The target is a bacterial Pleckstrin homology domain-containing protein from the Terrabacteria group. The site is a beta strand with backbone available for pairing, flanked by a largely hydrophobic patch formed with nearby helices.

Target sequence: MAELVREGPNLVVKLSAVEKAEAFHNDIRIPWSAVQSITVLDDAIHAVHGLKLPGSRLPGVFAIGTFKSANGTLFAAVHHHTPRGIKVTLLGEPYDTLIIGTPKPEEVIASLKQLGPG

Starting nanobody (VHH), numbered sequentially rather than by an antibody scheme: QVQLVESGGGLVQAGGSLRLSCAASGSSVIIVTMGWYRQAPGKQRELVAAINTFGNTKYADSVKGRFTLSRDNAKNTVYLQMNSLKPEDTAVYYCNVGQSPEYWGQGTQVTVSS

In silico complex, binder last:
Amino acid sequence: MAELVREGPNLVVKLSAVEKAEAFHNDIRIPWSAVQSITVLDDAIHAVHGLKLPGSRLPGVFAIGTFKSANGTLFAAVHHHTPRGIKVTLLGEPYDTLIIGTPKPEEVIASLKQLGPG
Amino acid sequence: QVQLVESGGGLVQAGGSLRLSCAASGSSVIIVTMGWYRQAPGKQRELVAAINTFGNTKYADSVKGRFTLSRDNAKNTVYLQMNSLKPEDTAVYYCNVGQSPEYWGQGTQVTVSS
Repeated sequence: MAELVREGPNLVVKLSAVEKAEAFHNDIRIPWSAVQSITVLDDAIHAVHGLKLPGSRLPGVFAIGTFKSANGTLFAAVHHHTPRGIKVTLLGEPYDTLIIGTPKPEEVIASLKQLGPG
Repeated sequence: QVQLVESGGGLVQAGGSLRLSCAASGSSVIIVTMGWYRQAPGKQRELVAAINTFGNTKYADSVKGRFTLSRDNAKNTVYLQMNSLKPEDTAVYYCNVGQSPEYWGQGTQVTVSS
């Protein structure tokens, strides 16, 4: 499963080797200066919208990869069995939004606060 | 979920002052950037001022030197001090969190009479 962690000055979406292959993407590294907000999504599955191919052929994965819409560009990593997640809003990056499915999004946000931007 | 509480709008004479405030709250949220946008009738919504948790500010050119944005990080509250107001500052002022299209205040009317 994709993980959202802090590594030094960056917020990082860590992808497994299989997820990297499916998304055609390495880990996503975002400087904290680009982060605008991080919030809980009770329904990350329905938050994923766009014209690109939203699904994955991996068992249990609902969406992984890049989605484009009139409102911007989104990276998503969401599993069917983990509908809750985290939404990150960004400025000045190739993605405007990250949607990352995680079973305990409140705990992830609490961990990010402890390691915080300052 | 983020909740926004705005206050401070109203009617003021040209040359006068107003102070807007916006408090953001929510459980399990990280709010880095907060700011004010405004929209006059028939015009697009424009950035007025933004401030992040590090104290870095950005102002529209039209308000530099007249408006001052400050932030209380402990309360996630921003204050927009608007001095030397002009009729062209008349607009609905919206508080925003994270430059997100989803987290806008209801808006507060500022009207500057000549």

At the start, CDR1 lay along that strand, making backbone hydrogen bonds from binder I30 to target I38 and from binder V32 and T33 to target Q36. Every structure and binding effect here was computed, not measured. Each step modified the incumbent, meaning the best design so far.

## Step 1: Q99G

Binder Q99, in CDR3, rested against target L91. With Q99G, the binder was a stronger predicted hit and became the incumbent. G99 only grazed target Q36, whose hydrogen bond to binder T33 gave way to one with the backbone of binder G98. Glycine may have let the loop settle more comfortably.

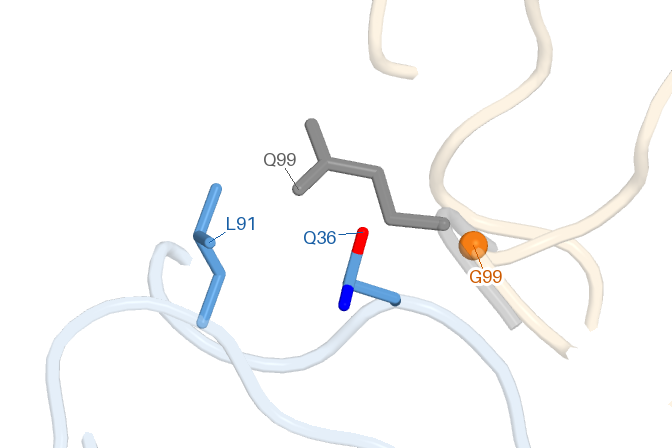
Q99G, with the old side chain in gray, the new residue in orange and target Q36 and L91 in blue. Dashes in these pictures mark polar contacts in a single prediction; the text goes by what most predictions agree on, which may be fewer bonds.

## Step 2: T33Y and G98D

Binder T33 paired with target Q36, while the backbone of binder G98 bonded to target Q36 and T89. Judged against the incumbent, T33Y with G98D greatly diminished predicted binding. No reliable pose emerged. Crowding along the strand is plausible, but neither change can be blamed individually.

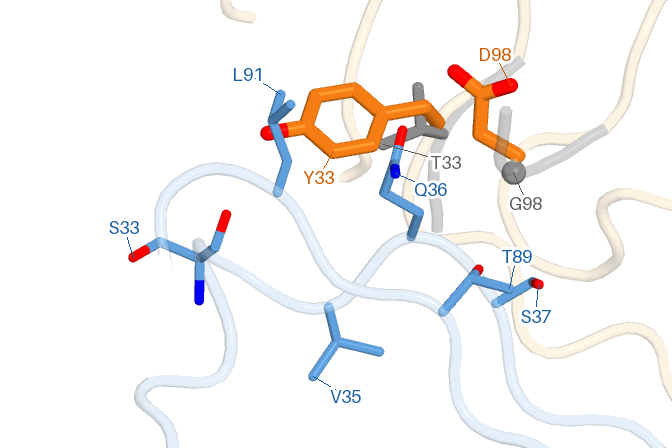
T33Y and G98D overlaid on the earlier pose, near target Q36, S37 and T89.

## Step 3: I30Q

Binder I30 nestled among target W32, I38, I109, L112 and K113. The binder bearing I30Q was predicted to underperform the incumbent badly and could not be placed with confidence. A polar amide probably suits this greasy patch poorly.

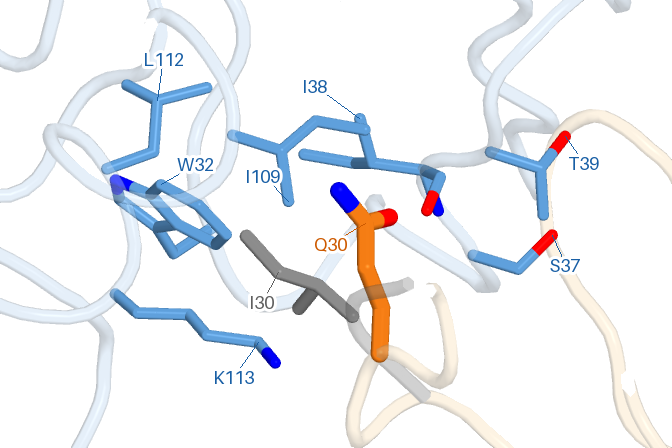
I30Q overlaid on the earlier pose, among target W32, I38, I109 and L112.

## Step 4: G98L

Binder G98, in CDR3, reached target Q36 and T89 through its backbone. G98L gave a far weaker predicted hit than the incumbent, with no dependable pose. Such a close backbone approach may leave little room for a side chain.

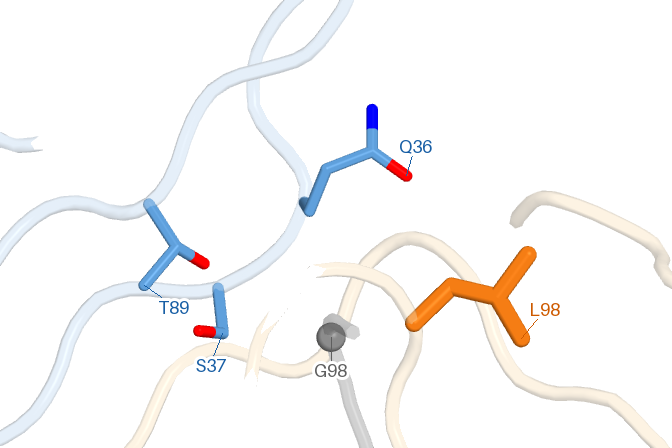
G98L beside target Q36, S37 and T89.

## Step 5: G99T

Binder G99 only brushed target Q36. Against the incumbent, G99T diminished modelled binding. Threonine made marginal contact with target Q36 and T89. The Q36 hydrogen bond moved from binder G98 back to T33, and binder I30 lost target W32, suggesting that a side chain here shifts the wider interface.

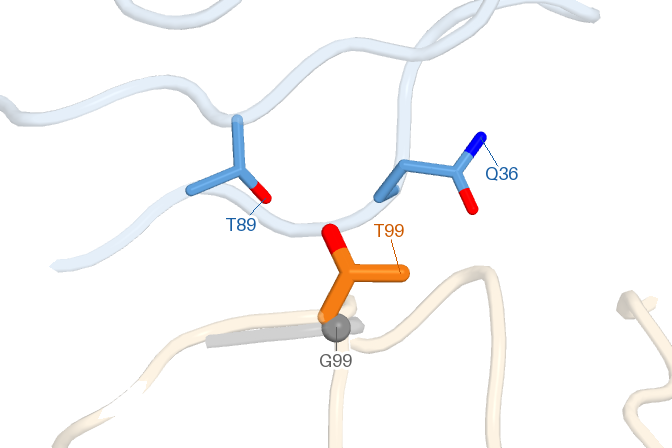
G99T next to target Q36 and T89.

## Step 6: F54V

Binder F54, in CDR2, leaned on target P117. The binder bearing F54V underperformed the incumbent in the prediction. Valine kept no consistent contact, probably because it was too short to reach that target loop.

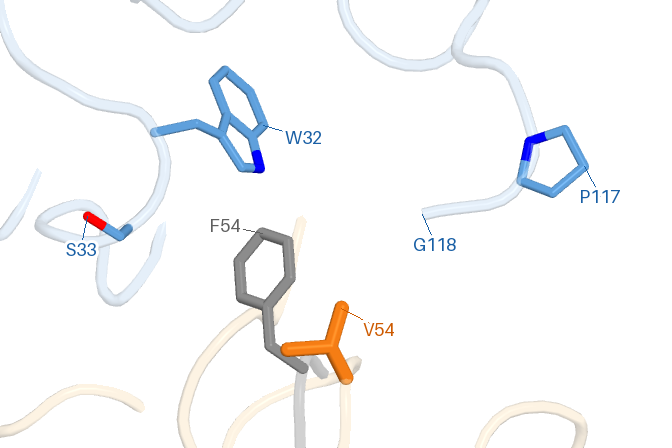
F54V with target W32, S33 and P117.

## Step 7: I30L

Binder I30 occupied the hydrophobic patch around target I38 and L112. With I30L, the binder was a much weaker computed hit than the incumbent and lacked a credible pose. Leucine is similarly greasy but branches differently, so shape seems to matter as well.

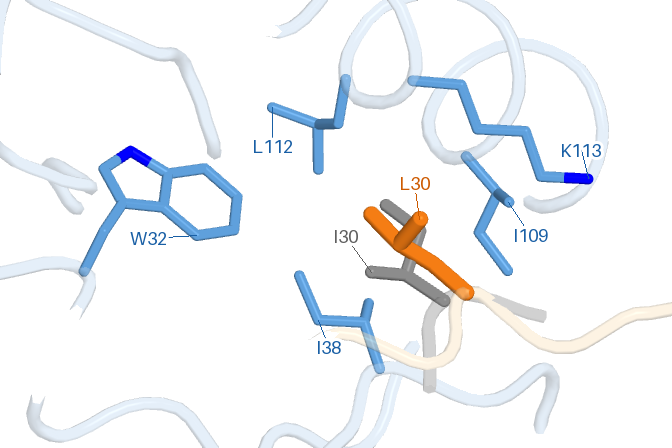
I30L among target W32, I38, I109, L112 and K113.

## Step 8: I31T

Binder I31, in CDR1, made only glancing contact with target Q36. Relative to the incumbent, I31T sharply reduced predicted binding and left the pose uncertain. The contacts do not explain this, though isoleucine might support the loop's own shape.

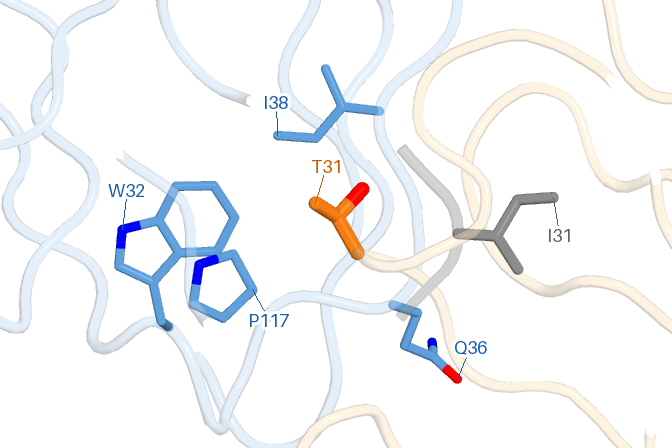
I31T overlaid on the earlier pose, near target W32, Q36 and I38.

## Step 9: S28R and I30T

In CDR1, S28 lay against target E106 and I30 sat in the hydrophobic patch. The binder bearing S28R and I30T was predicted to underperform the incumbent. No trustworthy pose was found. Smaller, more polar threonine may fill the patch poorly, but its effect cannot be separated from the arginine's.

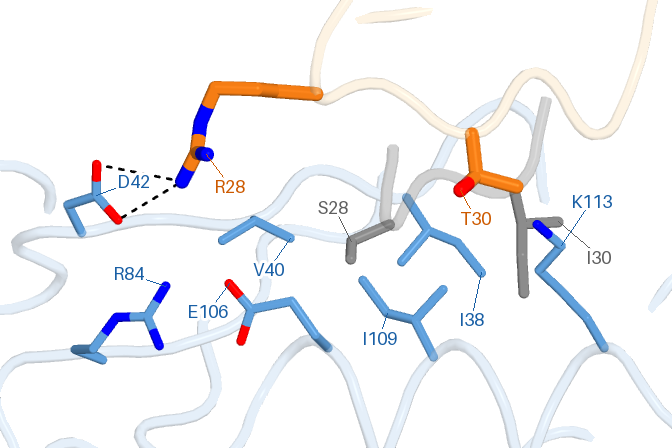
S28R and I30T near target I38, V40, E106 and I109.

## Step 10: I30F and N56L

Binder I30 faced target I38 and its helical neighbors, while N56, in CDR2, had no regular partner. With I30F and N56L, the binder was a stronger predicted hit than the incumbent, and both changes were carried forward.

F30 kept the backbone pairing and the patch contacts except target I109, and L56 reached target S33. Binder S28 left target E106 to pair with the backbone of target V40, and binder V32 gained target W32. Backbone hydrogen bonds from binder V29 to target K113 and binder G98 to target Q36 were lost. Longer strand pairing may have helped, but this step alone cannot divide the credit.

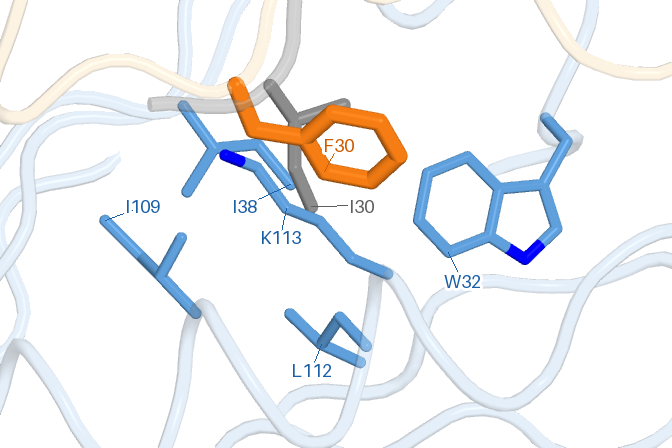
I30F among target W32, I38, I109, L112 and K113.

## Step 11: G99L

Binder G99 now skimmed target Q36 and T89. Judged against the new incumbent, G99L greatly diminished expected binding. Leucine pressed against target Q36 and L91, but binder G98 lost a backbone hydrogen bond to target S37. Glycine had now beaten glutamine, threonine and leucine, suggesting that backbone freedom outweighs packing here.

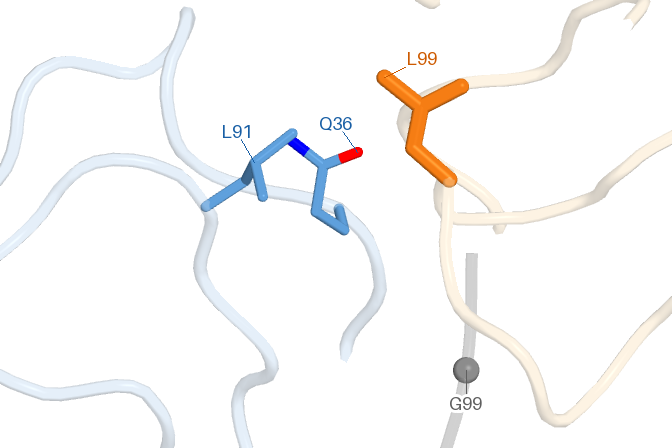
G99L near target Q36 and L91, with the old binder overlaid on the new pose.

## Step 12: V32H

Binder V32 was tucked against target W32, V35, Q36 and I38. The binder bearing V32H fell far below the incumbent in predicted binding, with no convincing pose. Histidine was probably too large and polar for the space.

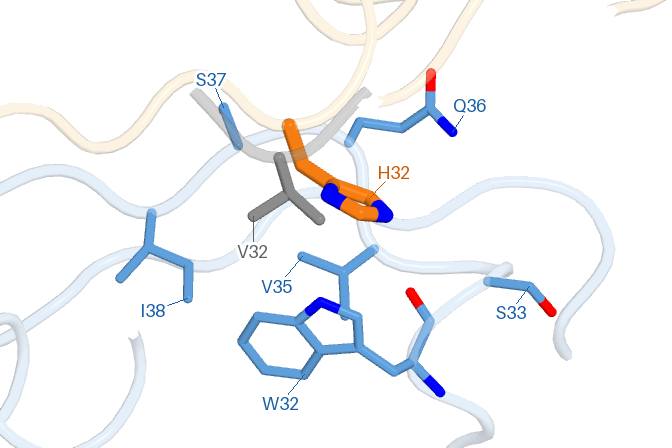
V32H beside target W32, V35, Q36 and I38.

## Step 13: F54D

In this incumbent, binder F54 touched target R6, W32 and G116. F54D gave a stronger predicted hit and was kept. Aspartate formed a salt bridge with target R6 and contacted P117, while binder T53 gained a hydrogen bond to target W32. Charge pairing probably repaid the loss of the ring, as valine could not.

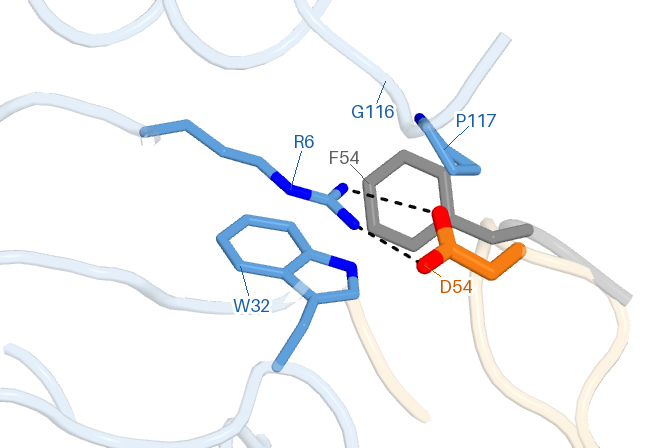
F54D with target R6, W32, G116 and P117.

## Step 14: T53I

Binder T53, in CDR2, held that new hydrogen bond to target W32. Against the incumbent, T53I severely weakened modelled binding. Isoleucine contacted target P117 instead, and binder L56 lost target S33. The missing hydroxyl is the likely cause.

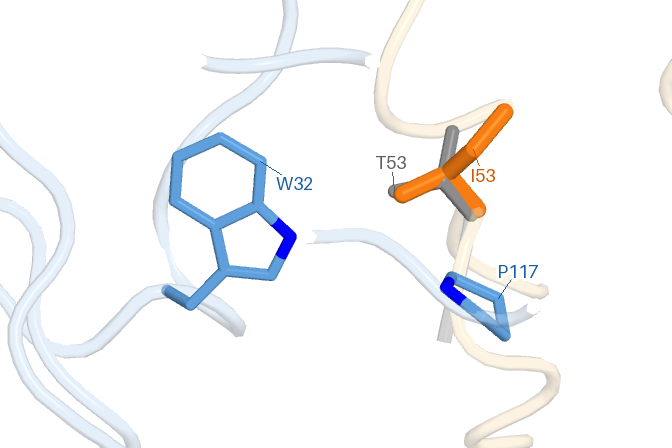
T53I near target W32 and P117.

## Step 15: V32H in the D54 background

Binder V32 still sat against target W32, V35, Q36 and I38. The binder bearing V32H was again predicted to underperform the incumbent by a wide margin. Histidine kept the Q36 pairing and hydrogen-bonded to target W32, but lost I38. Binder F30 lost target L112, binder T33 stopped packing against Q36, and binder T53 lost its bond to W32. Fitting the ring in apparently cost more than its bonds returned.

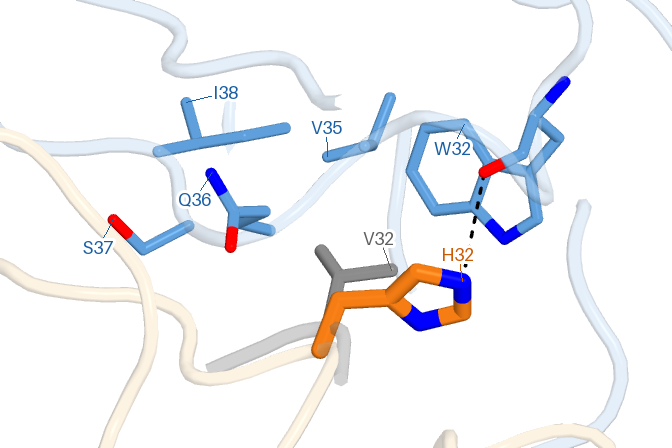
V32H with target W32, V35, Q36, S37 and I38.

## Step 16: F30I

Binder F30 contacted target W32, I38, I109, L112 and K113. With the reversion F30I, the binder was a weaker predicted hit than the incumbent. Isoleucine kept the backbone pairing and all those partners except W32. This isolated a benefit of phenylalanine, plausibly its longer reach across the patch.

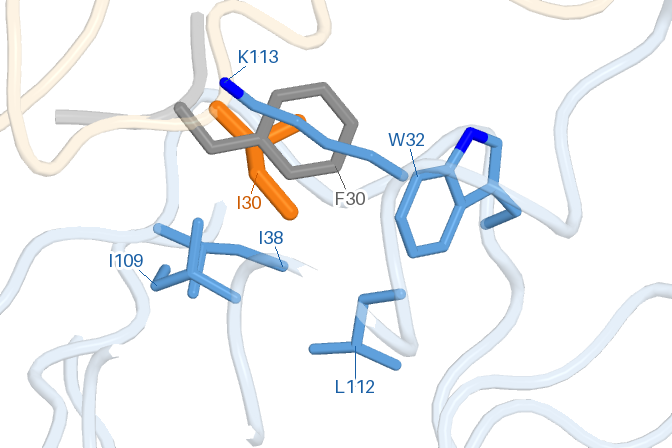
F30I among target W32, I38, I109, L112 and K113.

## What this target wants

The best design came from step 13. It carried I30F, F54D, N56L and Q99G, and its predicted binding was far better than the start's, with a confidently modelled interface.

Final sequence: QVQLVESGGGLVQAGGSLRLSCAASGSSVFIVTMGWYRQAPGKQRELVAAINTDGLTKYADSVKGRFTLSRDNAKNTVYLQMNSLKPEDTAVYYCNVGGSPEYWGQGTQVTVSS

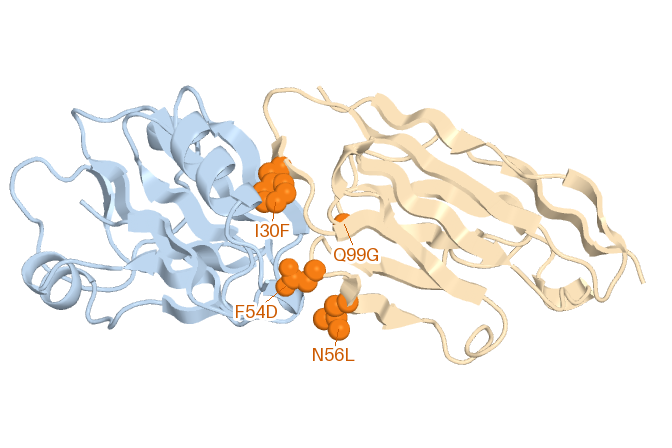
The final complex, with the target in pale blue, the binder in pale orange and side chains that differ from the start as orange spheres.

The predictions favor an interface carried by CDR1, with binder S28, F30, V32 and T33 pairing their backbones with target V40, I38 and Q36. Binder position 30 did best with phenylalanine in the hydrophobic patch, and position 32 with compact, nonpolar valine. In CDR2, they favor a hydroxyl at 53 for target W32 and a negative charge at 54 for target R6. Binder L56 touched target S33, but was never tested alone.

They also favor keeping binder I31, G98 and G99, although none was among the final design's main contacts. The changes to avoid are polar residues or leucine at 30, threonine at 31, histidine at 32, isoleucine at 53, valine at 54, and added bulk at 98 or 99.